# Nanobody changes at the surface of a nucleotidyltransferase family protein

The target is a nucleotidyltransferase family protein from Candidatus Saccharibacteria: MENREVLEVLKDFGRVYIVGSFAVYKALCIDSVQNNDIDIVVETNIAVSKIRKRLEDLGGTFVENNNHKGFRINYHGQLFDIWRIKDTDAIFEQGFERKYRNITDLISSFGFNLYQVCICVEDGMILATPEFHKYSRTQQLELINHNLSNPEYMIDKALKINKNVVAKK

The starting nanobody, numbered sequentially along its chain: QVQLQESGGGLVQAGGSLRLSCAASAAISGFLSMGWYRQAPGKERAAAAAAYRSGSTYAADSVKGRFTISRDNAKNTVYLQMNSLKPEDTAVYYCAADSLYDPNLIYWGQGTQVTVSS

Modelled complex:
Amino acid sequence: MENREVLEVLKDFGRVYIVGSFAVYKALCIDSVQNNDIDIVVETNIAVSKIRKRLEDLGGTFVENNNHKGFRINYHGQLFDIWRIKDTDAIFEQGFERKYRNITDLISSFGFNLYQVCICVEDGMILATPEFHKYSRTQQLELINHNLSNPEYMIDKALKINKNVVAKK
Amino acid sequence: QVQLQESGGGLVQAGGSLRLSCAASAAISGFLSMGWYRQAPGKERAAAAAAYRSGSTYAADSVKGRFTISRDNAKNTVYLQMNSLKPEDTAVYYCAADSLYDPNLIYWGQGTQVTVSS
């Protein structure tokens, strides 16, 4: 299983979490569509370049740098988008402390309630905010943090995922 | 590699109960979740209930309070207790084991028919 090889290697660097649409679909029991990118965050102080080199040594092919000072890599046809938790820019301004250090801060920083969930790779635990739980119960897409870096793209993506969730309700 | 075998389906009158069982050919502790999806005629297959490895459960709104999922790790078996059944619950019920490691890898059973008569 190719994804297992990547995830097991990443554990050498720290705690590993899956975020994004993969985490959303798994948490809501939506049988996912093909070709999902897998978004992975690592709780580590180890340099991104060392993480990348280790995956390239495993057989991954670098694709591009991502917007979180991490990278996108292809491993046996699966795209992985990988970055460190501490490199995630704070989306929260006004009334919040900047919080870069742990997974709870990270998922709370996501714009839409729909995305405020992750899976811990070590134990399979699903961690989510109260806002995600409200989304799970109501299917009402709400923008929690308004400072989106690419609003049109992020809104369109969230609406597509919401459509898939509602169709499977 | 993993085989899932459903049992316990059948015909039942509205208001009745059924208990579905799903036996796995391998240890169930390695999956993110195990549970039940259902597909009614003319509809997409959708999750009815699931038990996560962490102990959390999922249930669709249409079955909350009526369906209870449980697991027996020693027997590698997941159970769905279905109470207060309605004609709308008529569907093929599929056991599913959902992978932690692969977004596209879900193991499916062959399905068991549940028919609820009015």

All structures and effects of sequence changes here are inferred from computational predictions, not measured.

## CDR1, CDR2 and their surroundings

The first mutant carries L32→F in CDR1 and Y52→F in CDR2. L32 rests against target K26, I119 and G124, while Y52 touches target I126 and hydrogen bonds to the backbone of K26 and A27. With these changes, the modelled complex seems far more tightly bound, and it becomes the running best. F32 additionally reaches target I126, and F52 gives up the hydrogen bonding to lie against C29 and I126. This patch probably rewards nonpolar rings, though the credit is shared.

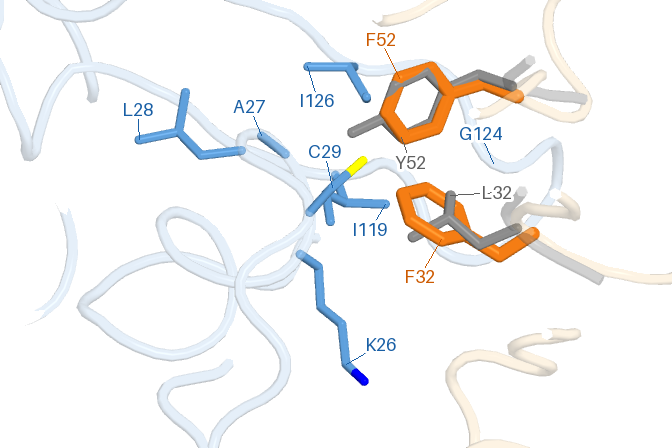
L32→F and Y52→F near target K26, C29 and I126, with old side chains gray, new ones orange and target residues blue. These views use one predicted model apiece and draw its polar contacts as dashes; some don't hold up in repeat predictions, and the text doesn't count them.

Next come F32→L, Y58→F and Y101→F. F32 covers the I126 patch, Y58 touches target C29, and Y101 in CDR3 contacts target N3, R4 and L7. Edited this way, the binder is predicted to bind much less strongly. F58 adds target L28, but L32 falls short of I126 and F101 lacks the backbone hydrogen bond to N3. Either loss could contribute.

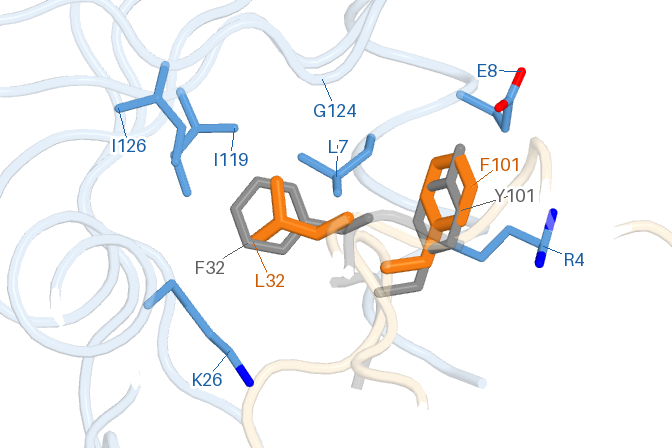
Y101→F and F32→L near target R4, L7, I119 and I126.

D98→H and P103→Q both lie in CDR3, where D98 forms a salt bridge with target K26 and P103 sits against target F22. Incorporating them is expected to reduce affinity sharply. No reliable pose emerges, but removing the lysine's acidic partner is a plausible cause.

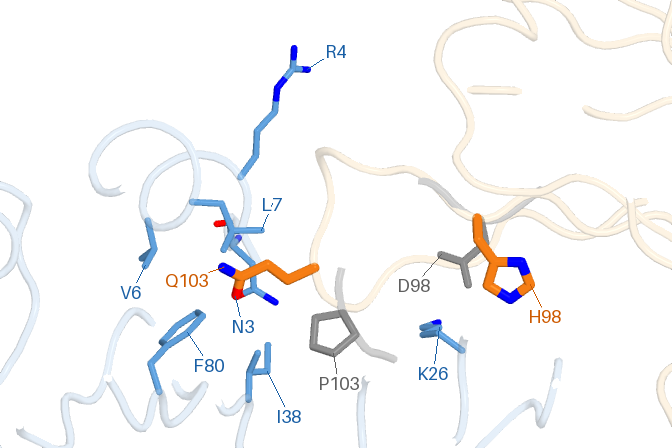
P103→Q and D98→H overlaid on the earlier pose, near target L7, K26 and I38.

Another mutant pairs F32→L, at the I126 patch, with S54→I, at the CDR2 serine touching target M125. With these installed, the binder is predicted to be far inferior. Its placement is uncertain, although a second setback involving L32 fits a preference for phenylalanine.

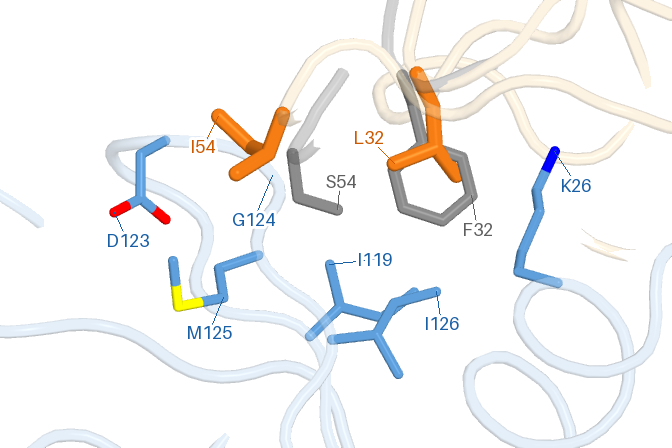
F32→L and S54→I near target I119, M125 and I126.

## The loops around target K26 and the N-terminus

D98→L and D102→L replace two CDR3 acids, one paired with target K26 and the other grazing target M1 and N3. The computed complex seems far more loosely bound. The model cannot settle on a pose, and the missing salt bridge is again a suspect.

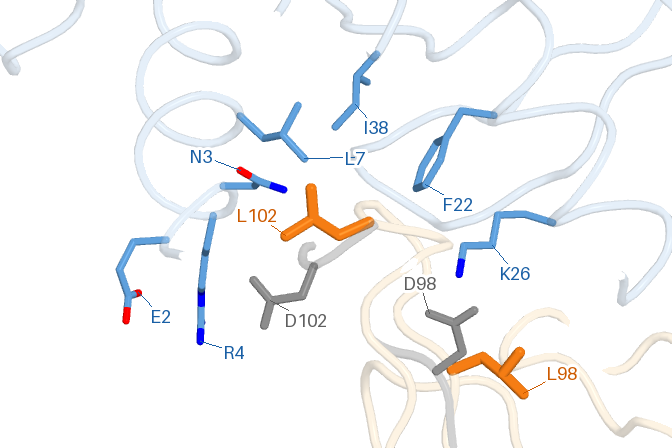
D102→L and D98→L overlaid on the earlier pose, near target N3, F22 and K26.

The next mutant combines R53→P, N104→S and I106→R. R53 touches target D123 and hydrogen bonds to the E122 backbone, N104 brushes target Q34, and I106 leans on target D31. So edited, the binder is expected to bind much less strongly. P53 loses the hydrogen bond, S104 has no steady partner, and R106 brings positive charge near target K26. Repulsion and a shifted fit may both matter, since binder F32 also leaves target K26, I119 and I126.

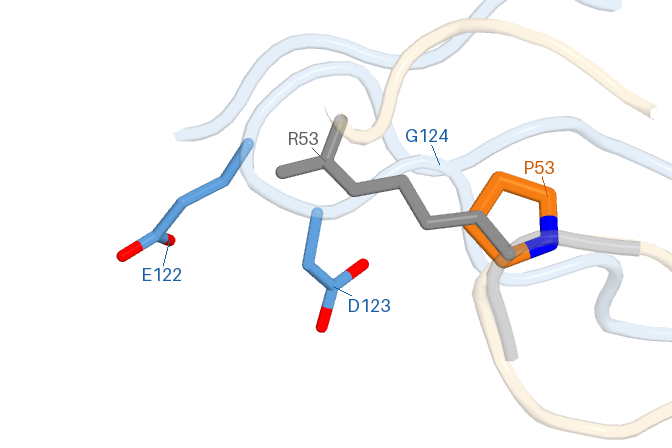
R53→P near target E122, D123 and G124.

Y58→E, Y101→R and D102→E alter residues that meet target C29, the N3/R4/L7 patch and, faintly, M1 and N3, respectively. Incorporating them is predicted to lower affinity greatly. There is no dependable pose, but charged replacements probably reproduce the tyrosines' packing poorly, and R101 could repel target R4.

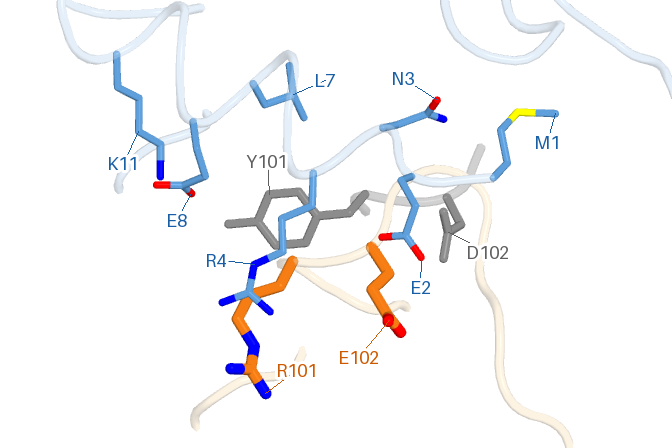
Y101→R and D102→E overlaid on the earlier pose, near target N3, R4 and L7.

## CDR2 and the middle of CDR3

F52→Y, S54→D and I106→A change the residues lying on target C29 and I126, on M125, and on D31, respectively. With them installed, the binder is predicted to be much poorer, and its pose is unresolved. Restoring the hydroxyl at 52 may undo part of the first gain, though it is not tested alone.

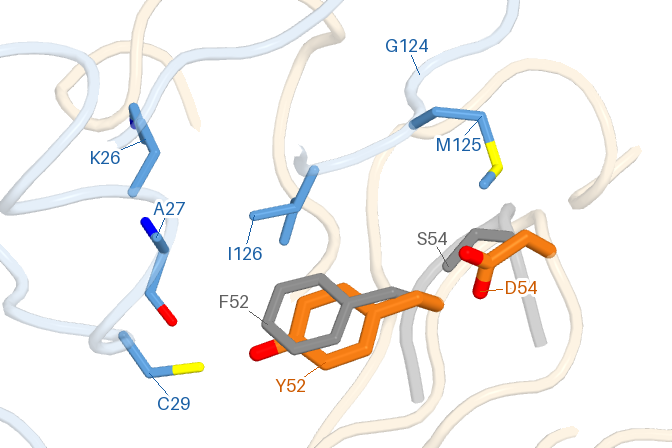
F52→Y and S54→D overlaid on the earlier pose, near target C29, M125 and I126.

D102→L and P103→L replace the acid grazing target M1 and N3 and the proline on target F22. The modelled complex seems about as tightly bound, so the running best stays. L103 spreads across target L7, F22, I38 and F80, while binder L100 leaves K26 and Y101 exchanges its hydrogen bond to N3 for others. Gains and losses may cancel. Because L102 is tolerated here, D98→L looks the likelier cause of the earlier double-leucine setback.

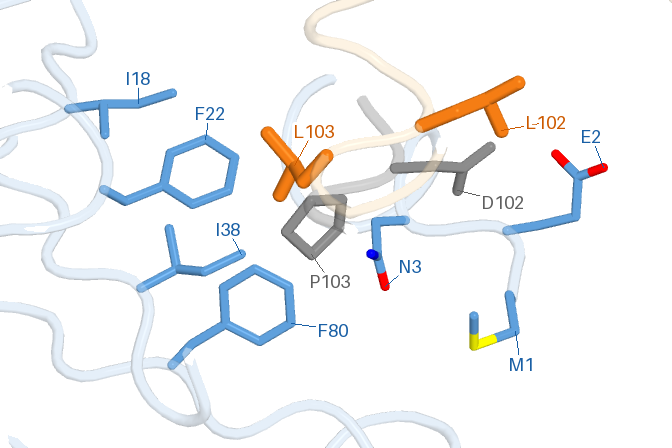
P103→L and D102→L near target N3, F22, I38 and F80.

F52→L and S54→D alter the CDR2 contacts with target C29, I126 and M125. Given these changes, the binder is expected to bind far less strongly. No trustworthy pose results. Leucine may fill the ring's space poorly, but this mutant cannot separate that from the aspartate's effect.

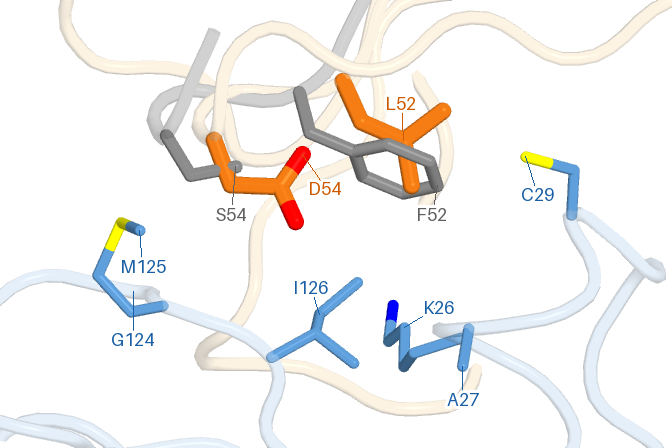
F52→L and S54→D near target C29, M125 and I126.

F52→A shrinks the side chain on target C29 and I126, and D102→E lengthens the acid near target M1 and N3. Incorporating both is predicted to cut affinity steeply. The binder cannot be placed reliably, though losing the ring's nonpolar surface is a reasonable explanation.

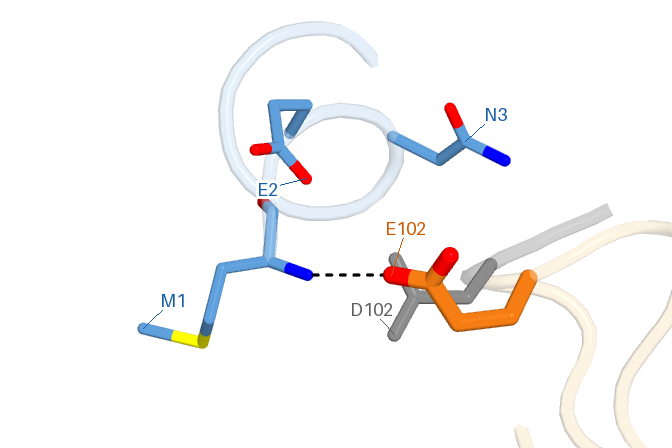
D102→E near target M1, E2 and N3.

## CDR3 between target K26 and D31

The next mutant carries G30→D, N104→G and I106→D. G30 in CDR1 has no steady partner, N104 skims target Q34, and I106 contacts target D31. With these installed, the binder is predicted to be superior, and it becomes the running best. Neither new aspartate makes lasting contact. Instead, the backbones of binder G104 and D102 hydrogen bond to target K26, D102 also bonds to N3, and L105 takes over against D31. Glycine's flexibility may let the loop settle around the lysine, although no change is isolated.

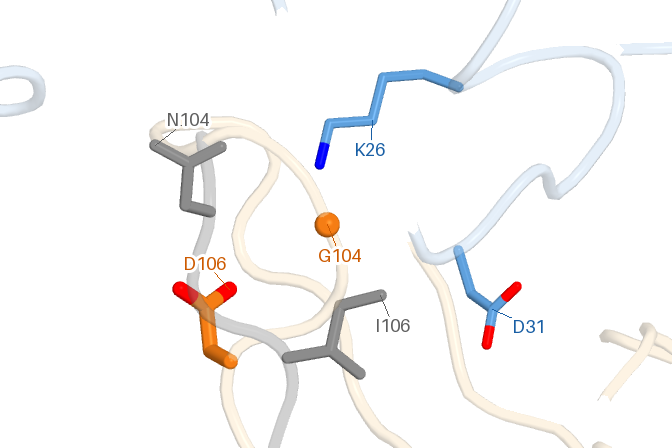
N104→G and I106→D near target K26 and D31, with the old binder overlaid on the new pose.

F32→Y, D98→S and L100→V all affect residues touching target K26; F32 also covers I119, G124 and I126, and L100 meets I18 and I119. The predicted complex seems far more loosely bound, with no clear pose. An added hydroxyl, a removed charge and a shorter side chain could each disturb this cluster.

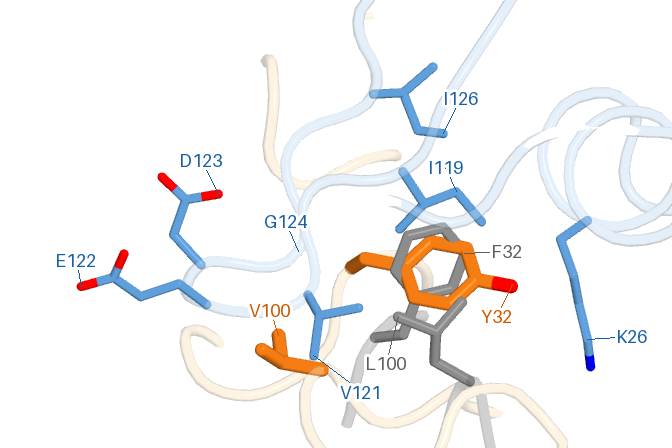
F32→Y and L100→V near target K26, I119 and I126.

P103→V and L105→H replace the residues on target F22 and D31. With these changes, the binder is expected to bind less strongly. V103 keeps F22 and adds V33 and Q34, but H105 only grazes D31. Framework residues Y37 and A46 also lose target C29 and K168, suggesting that this edge of the interface loosens.

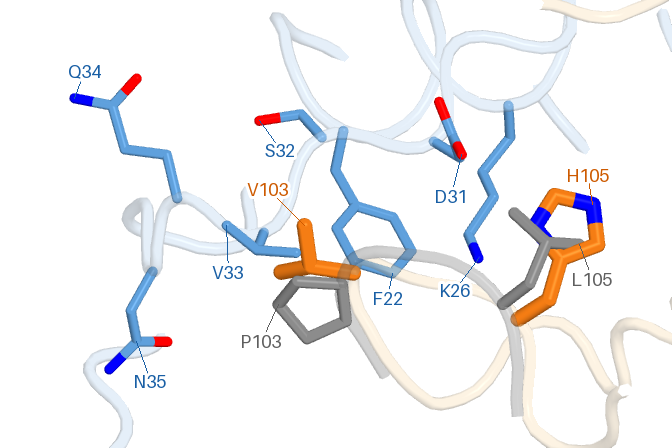
P103→V and L105→H near target F22, D31, V33 and Q34.

L100→Y enlarges the residue on target I18, K26 and I119, while L105→R puts a charge beside target D31. Incorporating them is predicted to reduce affinity substantially. Y100 trades I119 for V121, and R105 forms a salt bridge with D31 but also approaches K26. Framework contacts with target C29 and K168 diminish. The new salt bridge apparently cannot offset the repulsion and disturbed packing.

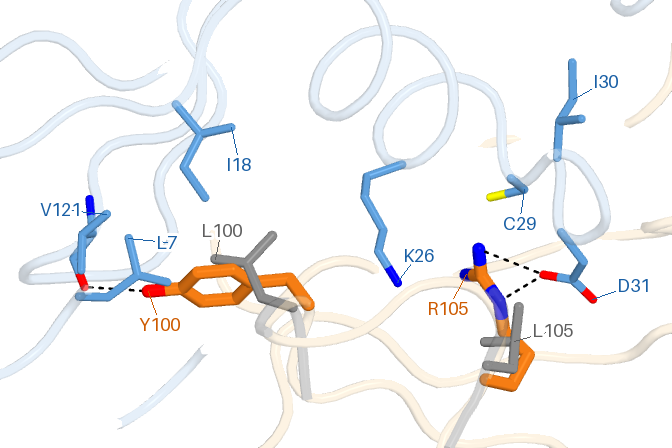
L100→Y and L105→R near target I18, K26, D31 and V121.

D102→W and P103→H replace the acid bonded to target N3 and K26 and the proline on target F22. With these installed, the binder is predicted to be roughly equivalent, and the running best is unchanged. W102 gives up N3 for M1 but keeps its backbone bond to K26. H103 retains F22, adds N35 and I38, and hydrogen bonds to Q78. These positions seem to have room for bulk without rewarding it.

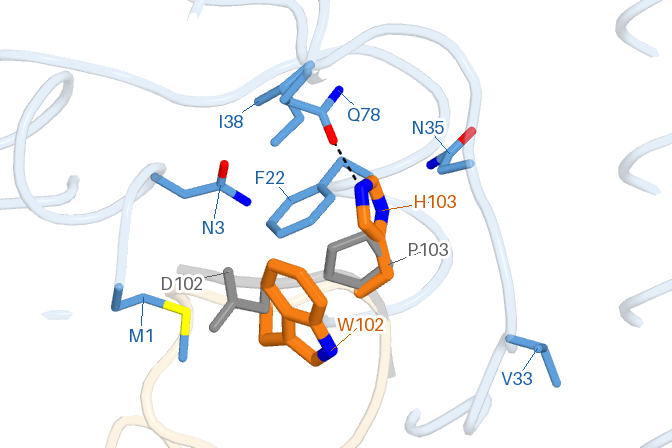
P103→H and D102→W near target M1, F22, I38 and Q78.

## The surface around target D123 to I126

F32→E, R53→K and P103→E change the ring on target I119 and I126, the arginine bonded to the target D123 backbone, and the proline on target F22. The computed complex seems much more loosely bound. Its pose is uncertain, but placing acids against nonpolar surfaces is probably costly.

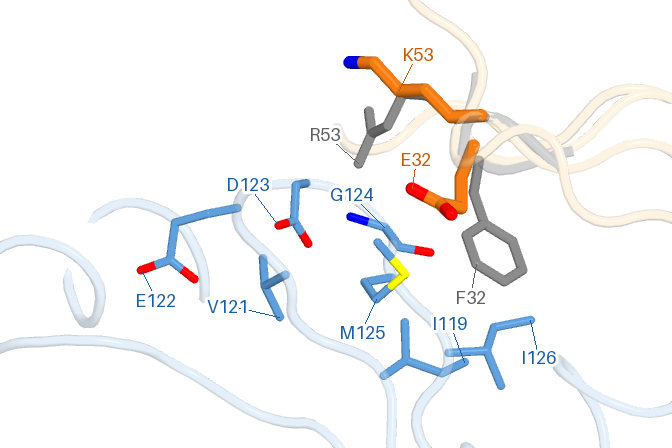
F32→E and R53→K overlaid on the earlier pose, near target I119, D123 and I126.

S54→D and S99→T alter the serine on target M125 and a CDR3 serine with no steady partner. Edited this way, the binder is predicted to bind more strongly, and both changes are kept. D54 stays on M125 and hydrogen bonds to the target I126 backbone, while T99 reaches target M1. Binder F52 gains target A27, although R53 loses its hydrogen bond. The added contacts probably outweigh that loss. Both earlier D54 mutants also replaced F52, which now looks the likelier source of their setbacks.

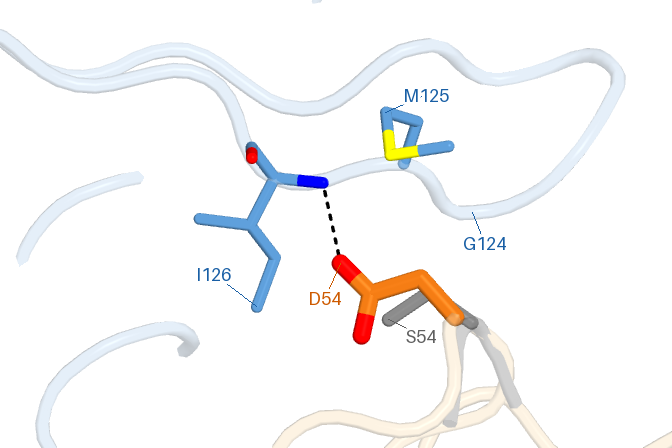
S54→D near target G124, M125 and I126.

## The whole interface

The best design overall carries G30→D, L32→F, Y52→F, S54→D, S99→T, N104→G and I106→D. It is predicted to bind far more strongly than the start, with a confidently modelled interface.

Its sequence is: QVQLQESGGGLVQAGGSLRLSCAASAAISDFFSMGWYRQAPGKERAAAAAAFRDGSTYAADSVKGRFTISRDNAKNTVYLQMNSLKPEDTAVYYCAADTLYDPGLDYWGQGTQVTVSS

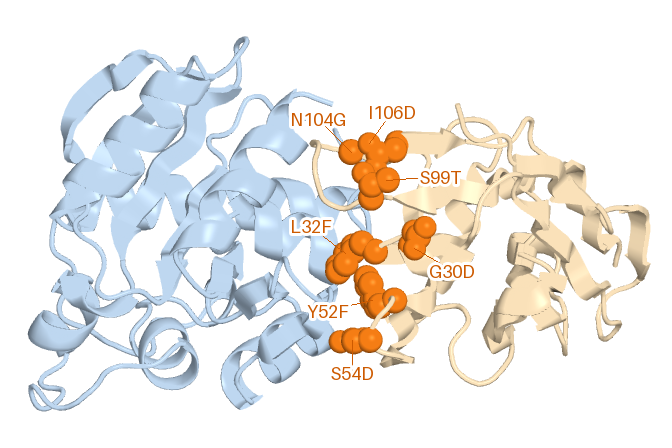
The final complex, with the target pale blue, the binder pale orange and side chains that differ from the start as orange spheres.

The predictions favor phenylalanines at binder positions 32 and 52, covering the target surface around I119, I126 and C29. Every mutant that replaces either fares much worse, though always alongside other changes. Next to them, D54 supplies a hydrogen bond acceptor for the target I126 backbone.

Around target K26, the models favor an acid at binder position 98, leucine at 100, and a loop with G104 that offers backbone hydrogen bonds. Binder Y101 covers target R4 and L7, Y58 meets C29, and L105 lies on D31. The untested framework residues Y37, R45 and W108 also contact target D31, and E44 pairs with target K168.

Binder positions 102 and 103 accept some larger side chains without predicted gain. The predictions argue against removing the charge at 98, putting polar groups or smaller side chains at 32 and 52, and placing arginine at 105 or 106, where it approaches target K26.